A tyrosine on a strand of our target, with a phenylalanine nearby and lysines and a glutamate around it, offers a binder an aromatic surface edged with charge. The target is a DUF177 domain-containing protein from Helicobacter, possibly just one domain of it, and our binder is a nanobody.

Here is the target: MRIAFRKVYSGPKEIHCELDVDSSYIDEHEKAFLSGNIERVSPKLVKFQGKLYAKLELICVKSGEPFYKVIEQDLTLYFSDGIWNIQSQTLAIESLDVIEFFDGFIDFDFVLKSEIESIRLDYNVKE

And here is the starting nanobody: QVQLVESGGGLVQSGDSLRLSCTASGRISDFVLMGWYRQAPGKRRELVADIWVPGTASYADSVKGRFTISRDNTKDTVYLQMNSLKPEDTAVYYCNAYRARSDLDYWGKGTQVTVSS

This is the structural model for those sequences.
Amino acid sequence: MRIAFRKVYSGPKEIHCELDVDSSYIDEHEKAFLSGNIERVSPKLVKFQGKLYAKLELICVKSGEPFYKVIEQDLTLYFSDGIWNIQSQTLAIESLDVIEFFDGFIDFDFVLKSEIESIRLDYNVKE
Amino acid sequence: QVQLVESGGGLVQSGDSLRLSCTASGRISDFVLMGWYRQAPGKRRELVADIWVPGTASYADSVKGRFTISRDNTKDTVYLQMNSLKPEDTAVYYCNAYRARSDLDYWGKGTQVTVSS
């Protein structure tokens, strides 16, 4: 799913973005989606606030064996329409997780794939 | 301890409808994912339908368009509406609930659904 920066307004608007099974990042037994709100916080900046929901097959780092995990994770992200230069901004925004896009669209498939990849590369242990 | 109690199973004829209910002894809003699995004799337990806390549902291909999962948080109950039942739907149907914070899942004891031709 892709959302145009120009169509995002200052009031919160509910969104739901699901990663397709055909994406090569999840299979038919897995699931990943975002549920939350987007809103414009400045002329170039959009905020997402919500949750990541996923069911993923992960590899236990201790045993090497696969296991499924159901994930519900709070997620706050900032998206920039083009280059984000915090030194020229007056907003007190943490710079760590501003994701830049350069074609006028927020690409939520890219966002979802990035979050899933981070989870798969983390220390996963079947408890 | 949470207990899940299934009801609504029975013997019906092909083309009939049934509605399964799964009532939790606690609040179902605490479970990020609830669903229905089924197991026919000699087969593995398979997912039929599940529903996430924001209301997103998924279905096995074999039941799409015939079955509908829903949840009612005020009654702490998850439903499976089964329409156009086929003999191939004959199985024990199990309710499942998953609490992500504790990484625990819970299973009901199951309810038998038998569809005769």

Every structure and every change in binding I describe comes from computation, with nothing measured at the bench. I number residues sequentially along each chain, without an antibody numbering scheme.

That tyrosine is the target's Y53. At the start, the nanobody's W52, in CDR2, lies against it and against the target's K31, F33, A54, K55 and V70, while CDR1 and CDR3 also touch the site. Mutations are always in the nanobody, and each variant is compared with the best design so far, which I call the reference.

We begin with T56->K in CDR2, where the threonine rests on the target's H16 and F33. With this mutation, predicted binding comes out stronger than for the reference. The lysine keeps F33 and trades H16 for a salt bridge with the target's E18, a plausible source of the gain in this setting. Elsewhere, the nanobody's V32, Y98 and D103 pick up the target's V70, K55 and F67, respectively. We carry K56 forward.

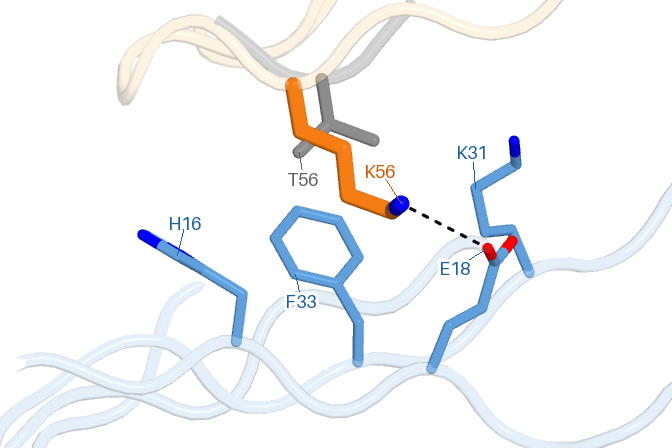
T56->K beside the target's H16, E18, K31 and F33, with the old side chain gray, the new one orange and target residues blue. These views use one predicted model apiece and draw its polar contacts as dashes; the description keeps to bonds found in a majority of the models.

Next is A100->L in CDR3, where the alanine just grazes the target's V70 and E72. Predicted affinity is diminished, and the reference stays. The variant has no reliable pose, so I can only suggest that leucine is too bulky this close to the target's strand.

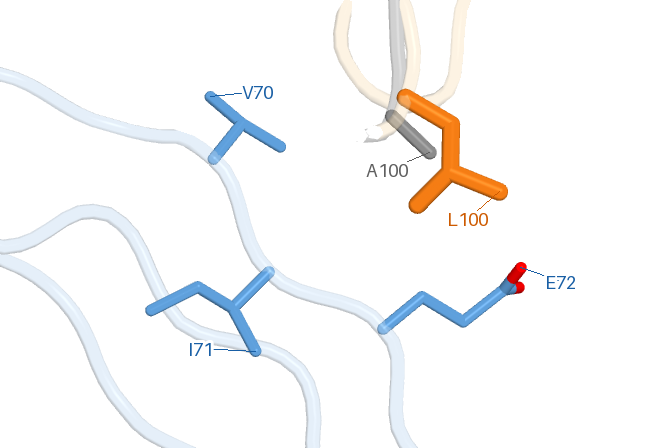
A100->L with the target's V70, I71 and E72.

Now take L33->E + W52->I + K56->N. L33, in CDR1, brushes the target's K55 and V70, W52 covers the patch around Y53, and K56 pairs with E18. The combined change is predicted to hurt binding badly, and no convincing pose emerges. Losing the broad tryptophan ring is a reasonable suspect, but we cannot separate the mutations.

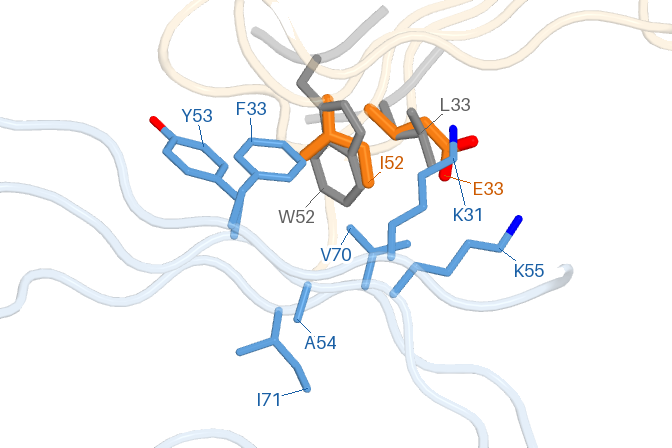
W52->I and L33->E with the target's K31, F33, Y53, K55 and V70.

Y98->D replaces a CDR3 tyrosine that lies against the target's K55 and V70. Should we make it, recognition is expected to continue about unaltered. Aspartate still touches V70, though the K55 contact goes, as does the one between the nanobody's D103 and the target's K126. The ring seems dispensable here, but without a gain we keep the reference.

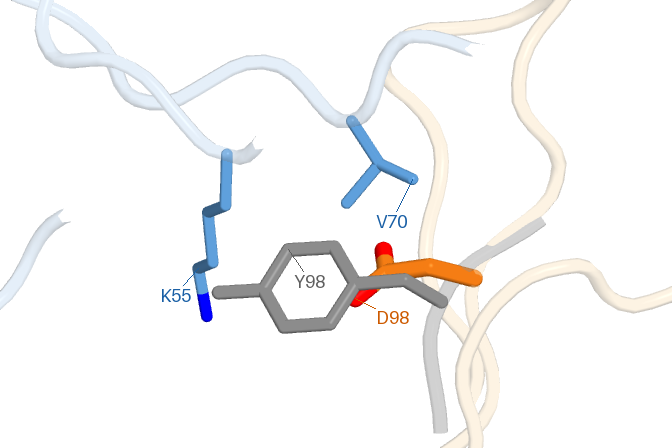
Y98->D with the target's K55 and V70.

Back in CDR2, P54->Y changes a proline nestled against the target's F33 and Y53. With tyrosine there, modelled binding comes out far weaker, and the complex has no trustworthy arrangement. Proline is compact and restrains the backbone, so the mutation may both crowd the target's rings and loosen the loop.

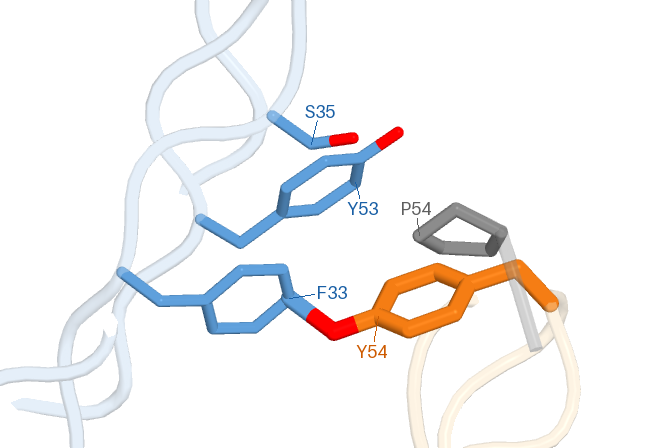
P54->Y with the target's F33, S35 and Y53.

Consider V32->M + W52->E + A100->H. V32, in CDR1, touches the target's Y53, V70 and E72, W52 spans the central patch, and A100 skims V70 and E72. Predicted affinity falls far below the reference, with no dependable pose. Putting a charge in place of a broad nonpolar ring could be costly, though either of the enlarged side chains might also contribute.

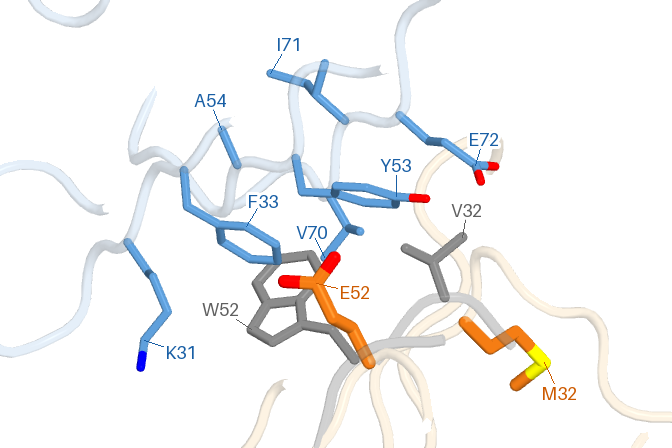
W52->E and V32->M, laid onto the earlier design's pose, with target residues including F33, Y53, V70 and E72.

V53->R alters a CDR2 valine that leans on the target's Y53. This change is predicted to help binding. Arginine gives up the tyrosine and reaches the target's E72, forming a salt bridge. Its length and positive charge probably let it use a partner that valine cannot. R53 joins the reference.

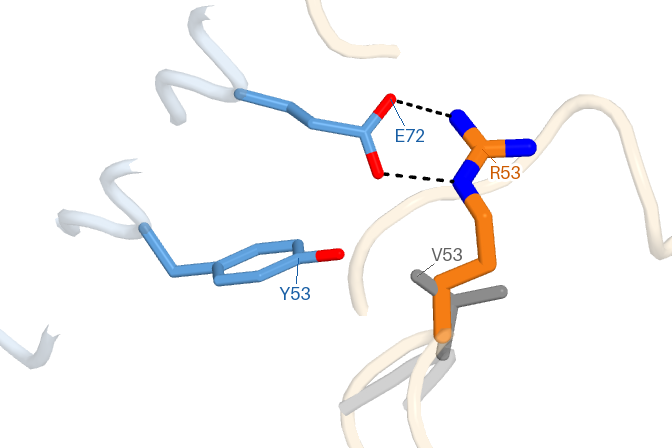
V53->R with the target's Y53 and E72.

Then comes L33->E + K56->L + D103->N. L33 touches the target's V70, and K56 meets E18 and F33. D103, in CDR3, rests on the target's F67 and K126 and hydrogen bonds to the backbone of E127. Should all three be made, recognition is expected to deteriorate sharply. No pose is credible. A salt bridge becomes impossible and an acid replaces a nonpolar contact, but I cannot apportion the blame.

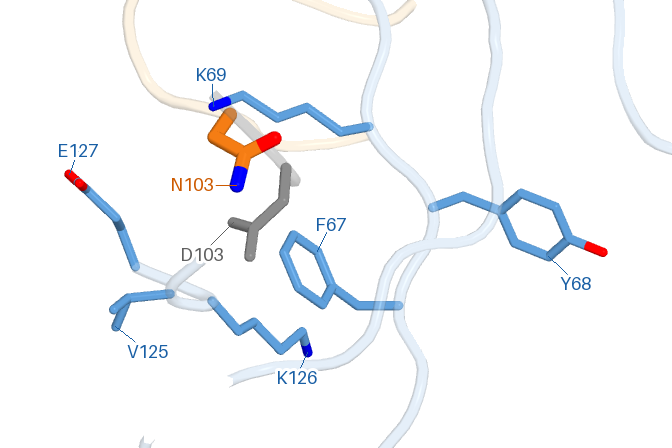
D103->N, laid onto the earlier design's pose, with target residues including F67, K126 and E127.

K56->V, by itself, replaces the lysine that touches the target's F33 and pairs with E18. With valine, computed binding comes out far weaker than for the reference, and no pose can be assigned with confidence. This design may depend on that salt bridge, although there are no new contacts to check the idea against.

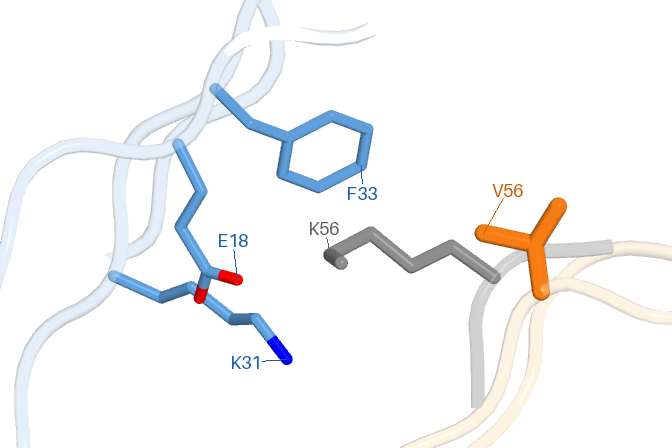
K56->V, laid onto the earlier design's pose, with the target's E18, K31 and F33.

K56->E reverses the charge of that same lysine beside the target's E18 and F33. Predicted affinity is greatly diminished. The glutamate keeps F33 and finds a salt bridge with the target's K31, but it also sits near E18, and repulsion there may outweigh the new pairing. Meanwhile, the nanobody's D103 loses its contacts with the target's F67 and K126.

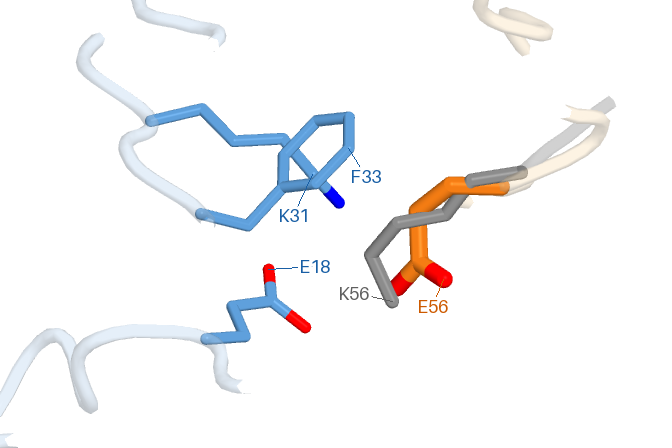
K56->E with the target's E18, K31 and F33.

D103->I changes the aspartate that touches the target's F67 and K126 and bonds to the E127 backbone. The change hurts predicted binding. Isoleucine lies against all of those residues, but its side chain cannot hydrogen bond. I infer that nonpolar contact is a poor substitute for that bond, and we keep D103.

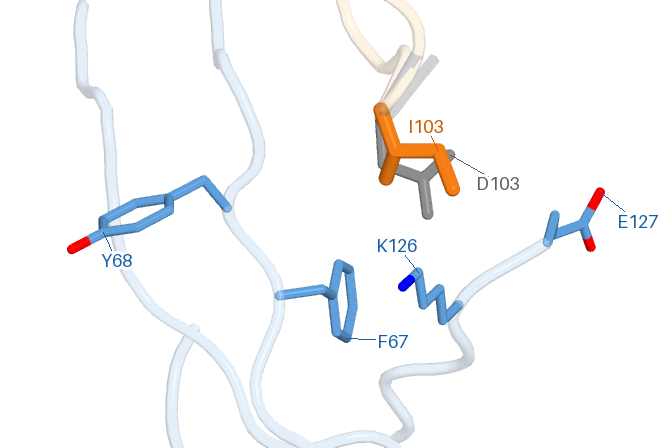
D103->I with the target's F67, Y68, K126 and E127.

A57->T concerns a CDR2 alanine with no consistent target contact. Should it be made, recognition is expected to improve. Threonine only brushes the target's K31, so the contacts do not explain the gain. We carry T57 forward, and in this new reference the nanobody's K56 pairs with the target's D20 instead of E18.

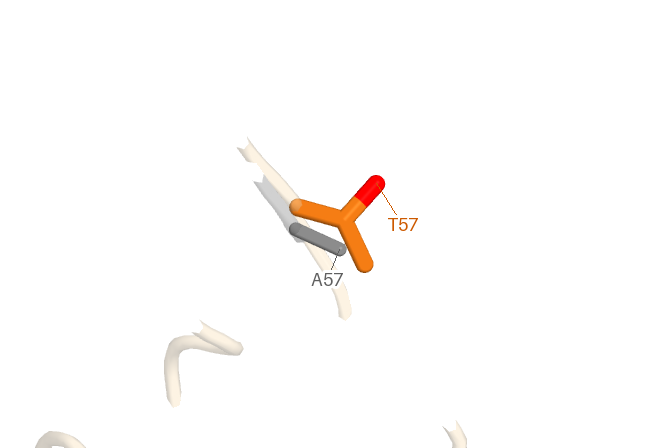
A57->T, with no target residue close enough to be drawn.

K56->T restores the original threonine, replacing a lysine that now pairs with D20, touches F33 and sits near the like charge of the target's K31. With threonine, predicted binding comes out about equal to the reference. It settles on the target's H16 and F33. Perhaps the lysine's attraction and repulsion now roughly cancel, leaving little advantage. The reference keeps K56.

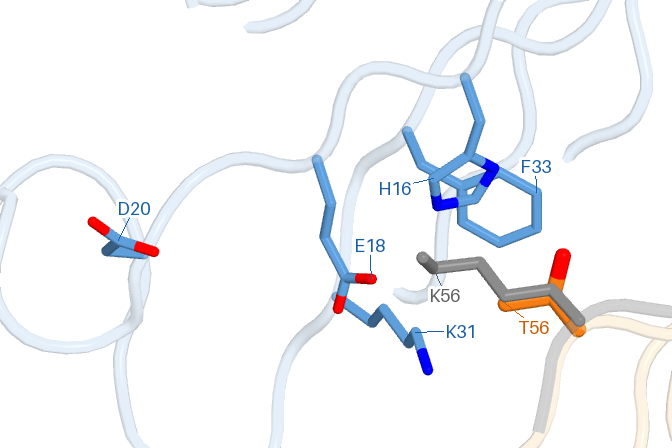
K56->T with the target's H16, E18, D20, K31 and F33.

Now try L33->R + P54->M + D103->S. L33 lightly touches the target's K55 and V70, P54 sits against F33, S35 and Y53, and D103 holds F67, K126 and the E127 backbone. Predicted affinity is much diminished, and no reliable pose appears. Other replacements at 54 and 103 have each fared poorly alone, so there is more than one plausible cause.

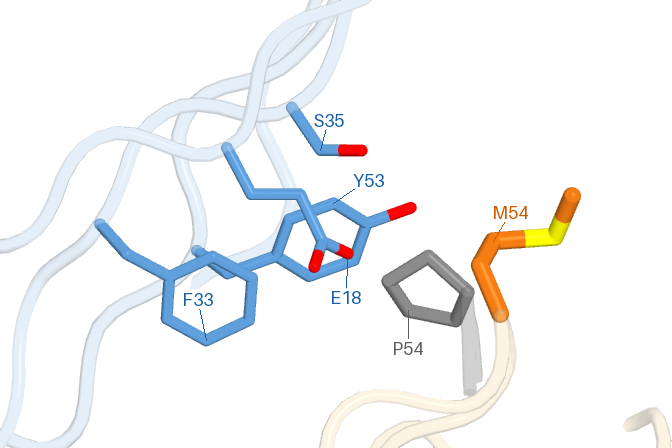
P54->M, laid onto the earlier design's pose, with the target's E18, F33, S35 and Y53.

P54->T puts a small polar residue in place of the proline against the target's F33, S35 and Y53. This change is predicted to hurt binding. Threonine retains only Y53, and the nanobody's V32, R53 and K56 lose packing against the target's Y53, E72 and K31, respectively. Since even a small replacement disturbs its neighbors, proline probably helps by shaping the loop.

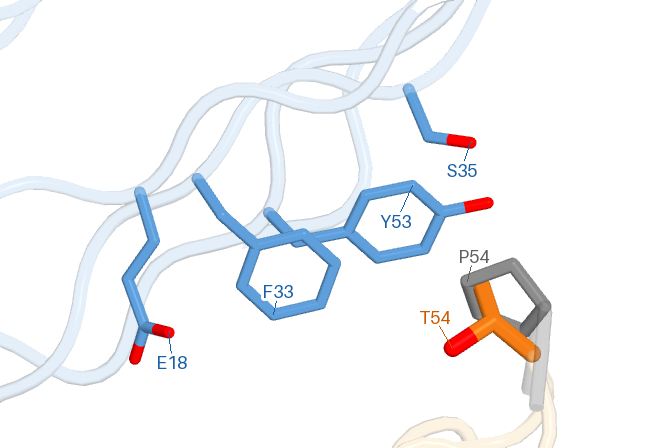
P54->T with the target's E18, F33, S35 and Y53.

K56->Y exchanges the lysine near the target's D20, K31 and F33 for an aromatic ring. Should we make it, modelled recognition stays about the same. Tyrosine lies on the target's H16 and F33, as threonine does, suggesting that this spot now accepts neutral side chains of quite different sizes. The reference is unchanged.

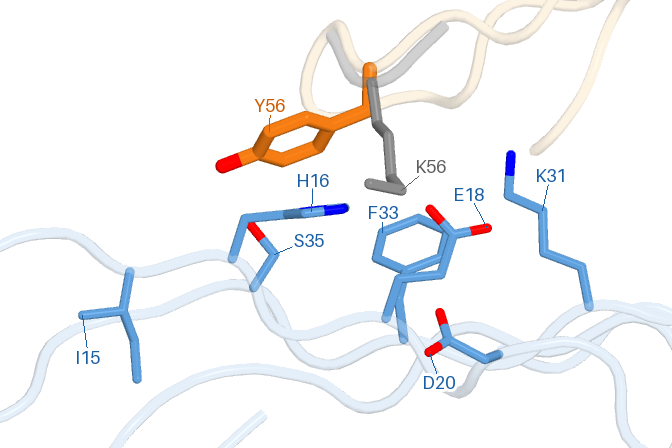
K56->Y with target residues including H16, D20, K31 and F33.

Take K56->V + A100->S + R101->N. K56 has its contacts with the target's D20, K31 and F33, while in CDR3, A100 grazes the target's E72 and R101 grazes V70 and E127. With these mutations, predicted binding comes out stronger, and all three are carried forward.

V56 rests on the target's H16 and F33. S100 hydrogen bonds to the target's E72, and N101 to that residue's backbone. The nanobody's N101 and S102 both form backbone-to-backbone hydrogen bonds with the target's V70, and D103 gains K69. CDR3 seems to fasten along the strand, though no mutation can claim the credit alone. Remember that K56->V by itself fares very poorly in an earlier reference, so its effect apparently depends on the surrounding sequence.

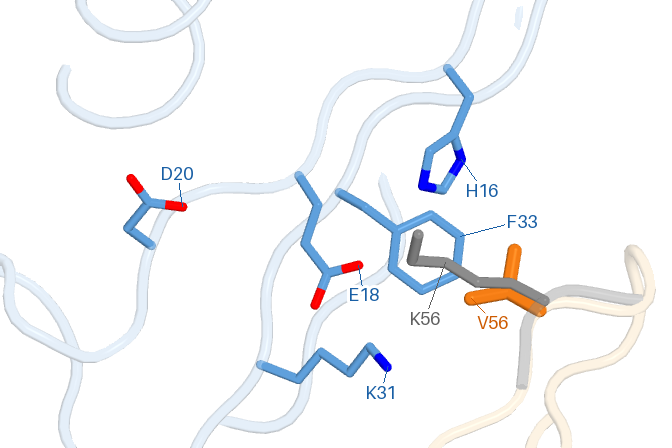
K56->V with the target's H16, E18, D20, K31 and F33.

W52->Q changes the tryptophan lying across the target's K31, F33, Y53, A54, K55 and V70. Predicted affinity drops far below the reference, with no convincing pose. Here the tryptophan is replaced alone, and the likely lesson is that a narrow polar side chain cannot cover the surface its ring does.

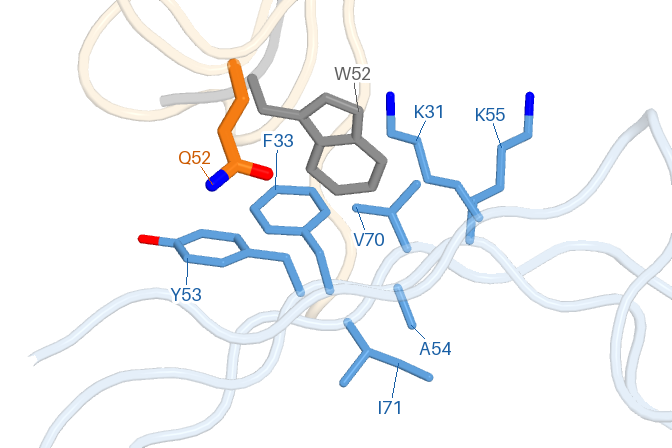
W52->Q, laid onto the earlier design's pose, with target residues including K31, F33, Y53, K55 and V70.

The best design overall therefore carries V53->R + T56->V + A57->T + A100->S + R101->N relative to the start. Its predicted binding is far better than the starting nanobody's, and its interface is modelled with confidence.

Here is its sequence: QVQLVESGGGLVQSGDSLRLSCTASGRISDFVLMGWYRQAPGKRRELVADIWRPGVTSYADSVKGRFTISRDNTKDTVYLQMNSLKPEDTAVYYCNAYRSNSDLDYWGKGTQVTVSS

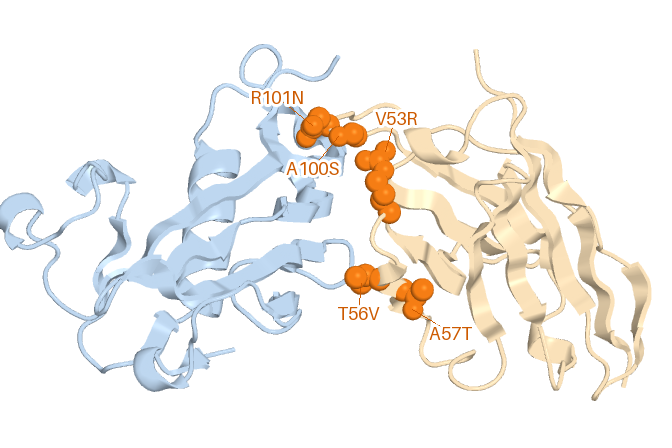
The whole final complex, with the target pale blue, the nanobody pale orange and side chains that differ from the start as orange spheres.

So what does this target want from a binder? The predictions favor tryptophan at nanobody position 52, spread over the patch around the target's F33, Y53 and V70, with proline at 54 against the aromatic rings. They favor arginine at 53 to pair with the target's E72, and threonine at 57 for reasons that remain unclear. V32 and L33 supply nonpolar contact with the target's V70, although neither is tested alone, and the nanobody's Y37 and S58 hydrogen bond to the target's K55 and K31.

In CDR3, they favor a small serine at 100 together with asparagine at 101, in a loop that hydrogen bonds along the target's V70 and E72, and aspartate at 103 to reach the E127 backbone. Position 98 can spare its ring. Position 56 depends on context: lysine is favored early, while later designs accept neutral residues against the target's H16 and F33.

The predictions argue against replacing the nanobody's W52 or P54, adding bulk at 100, making 103 nonpolar, or placing an acid at 56 beside the target's E18.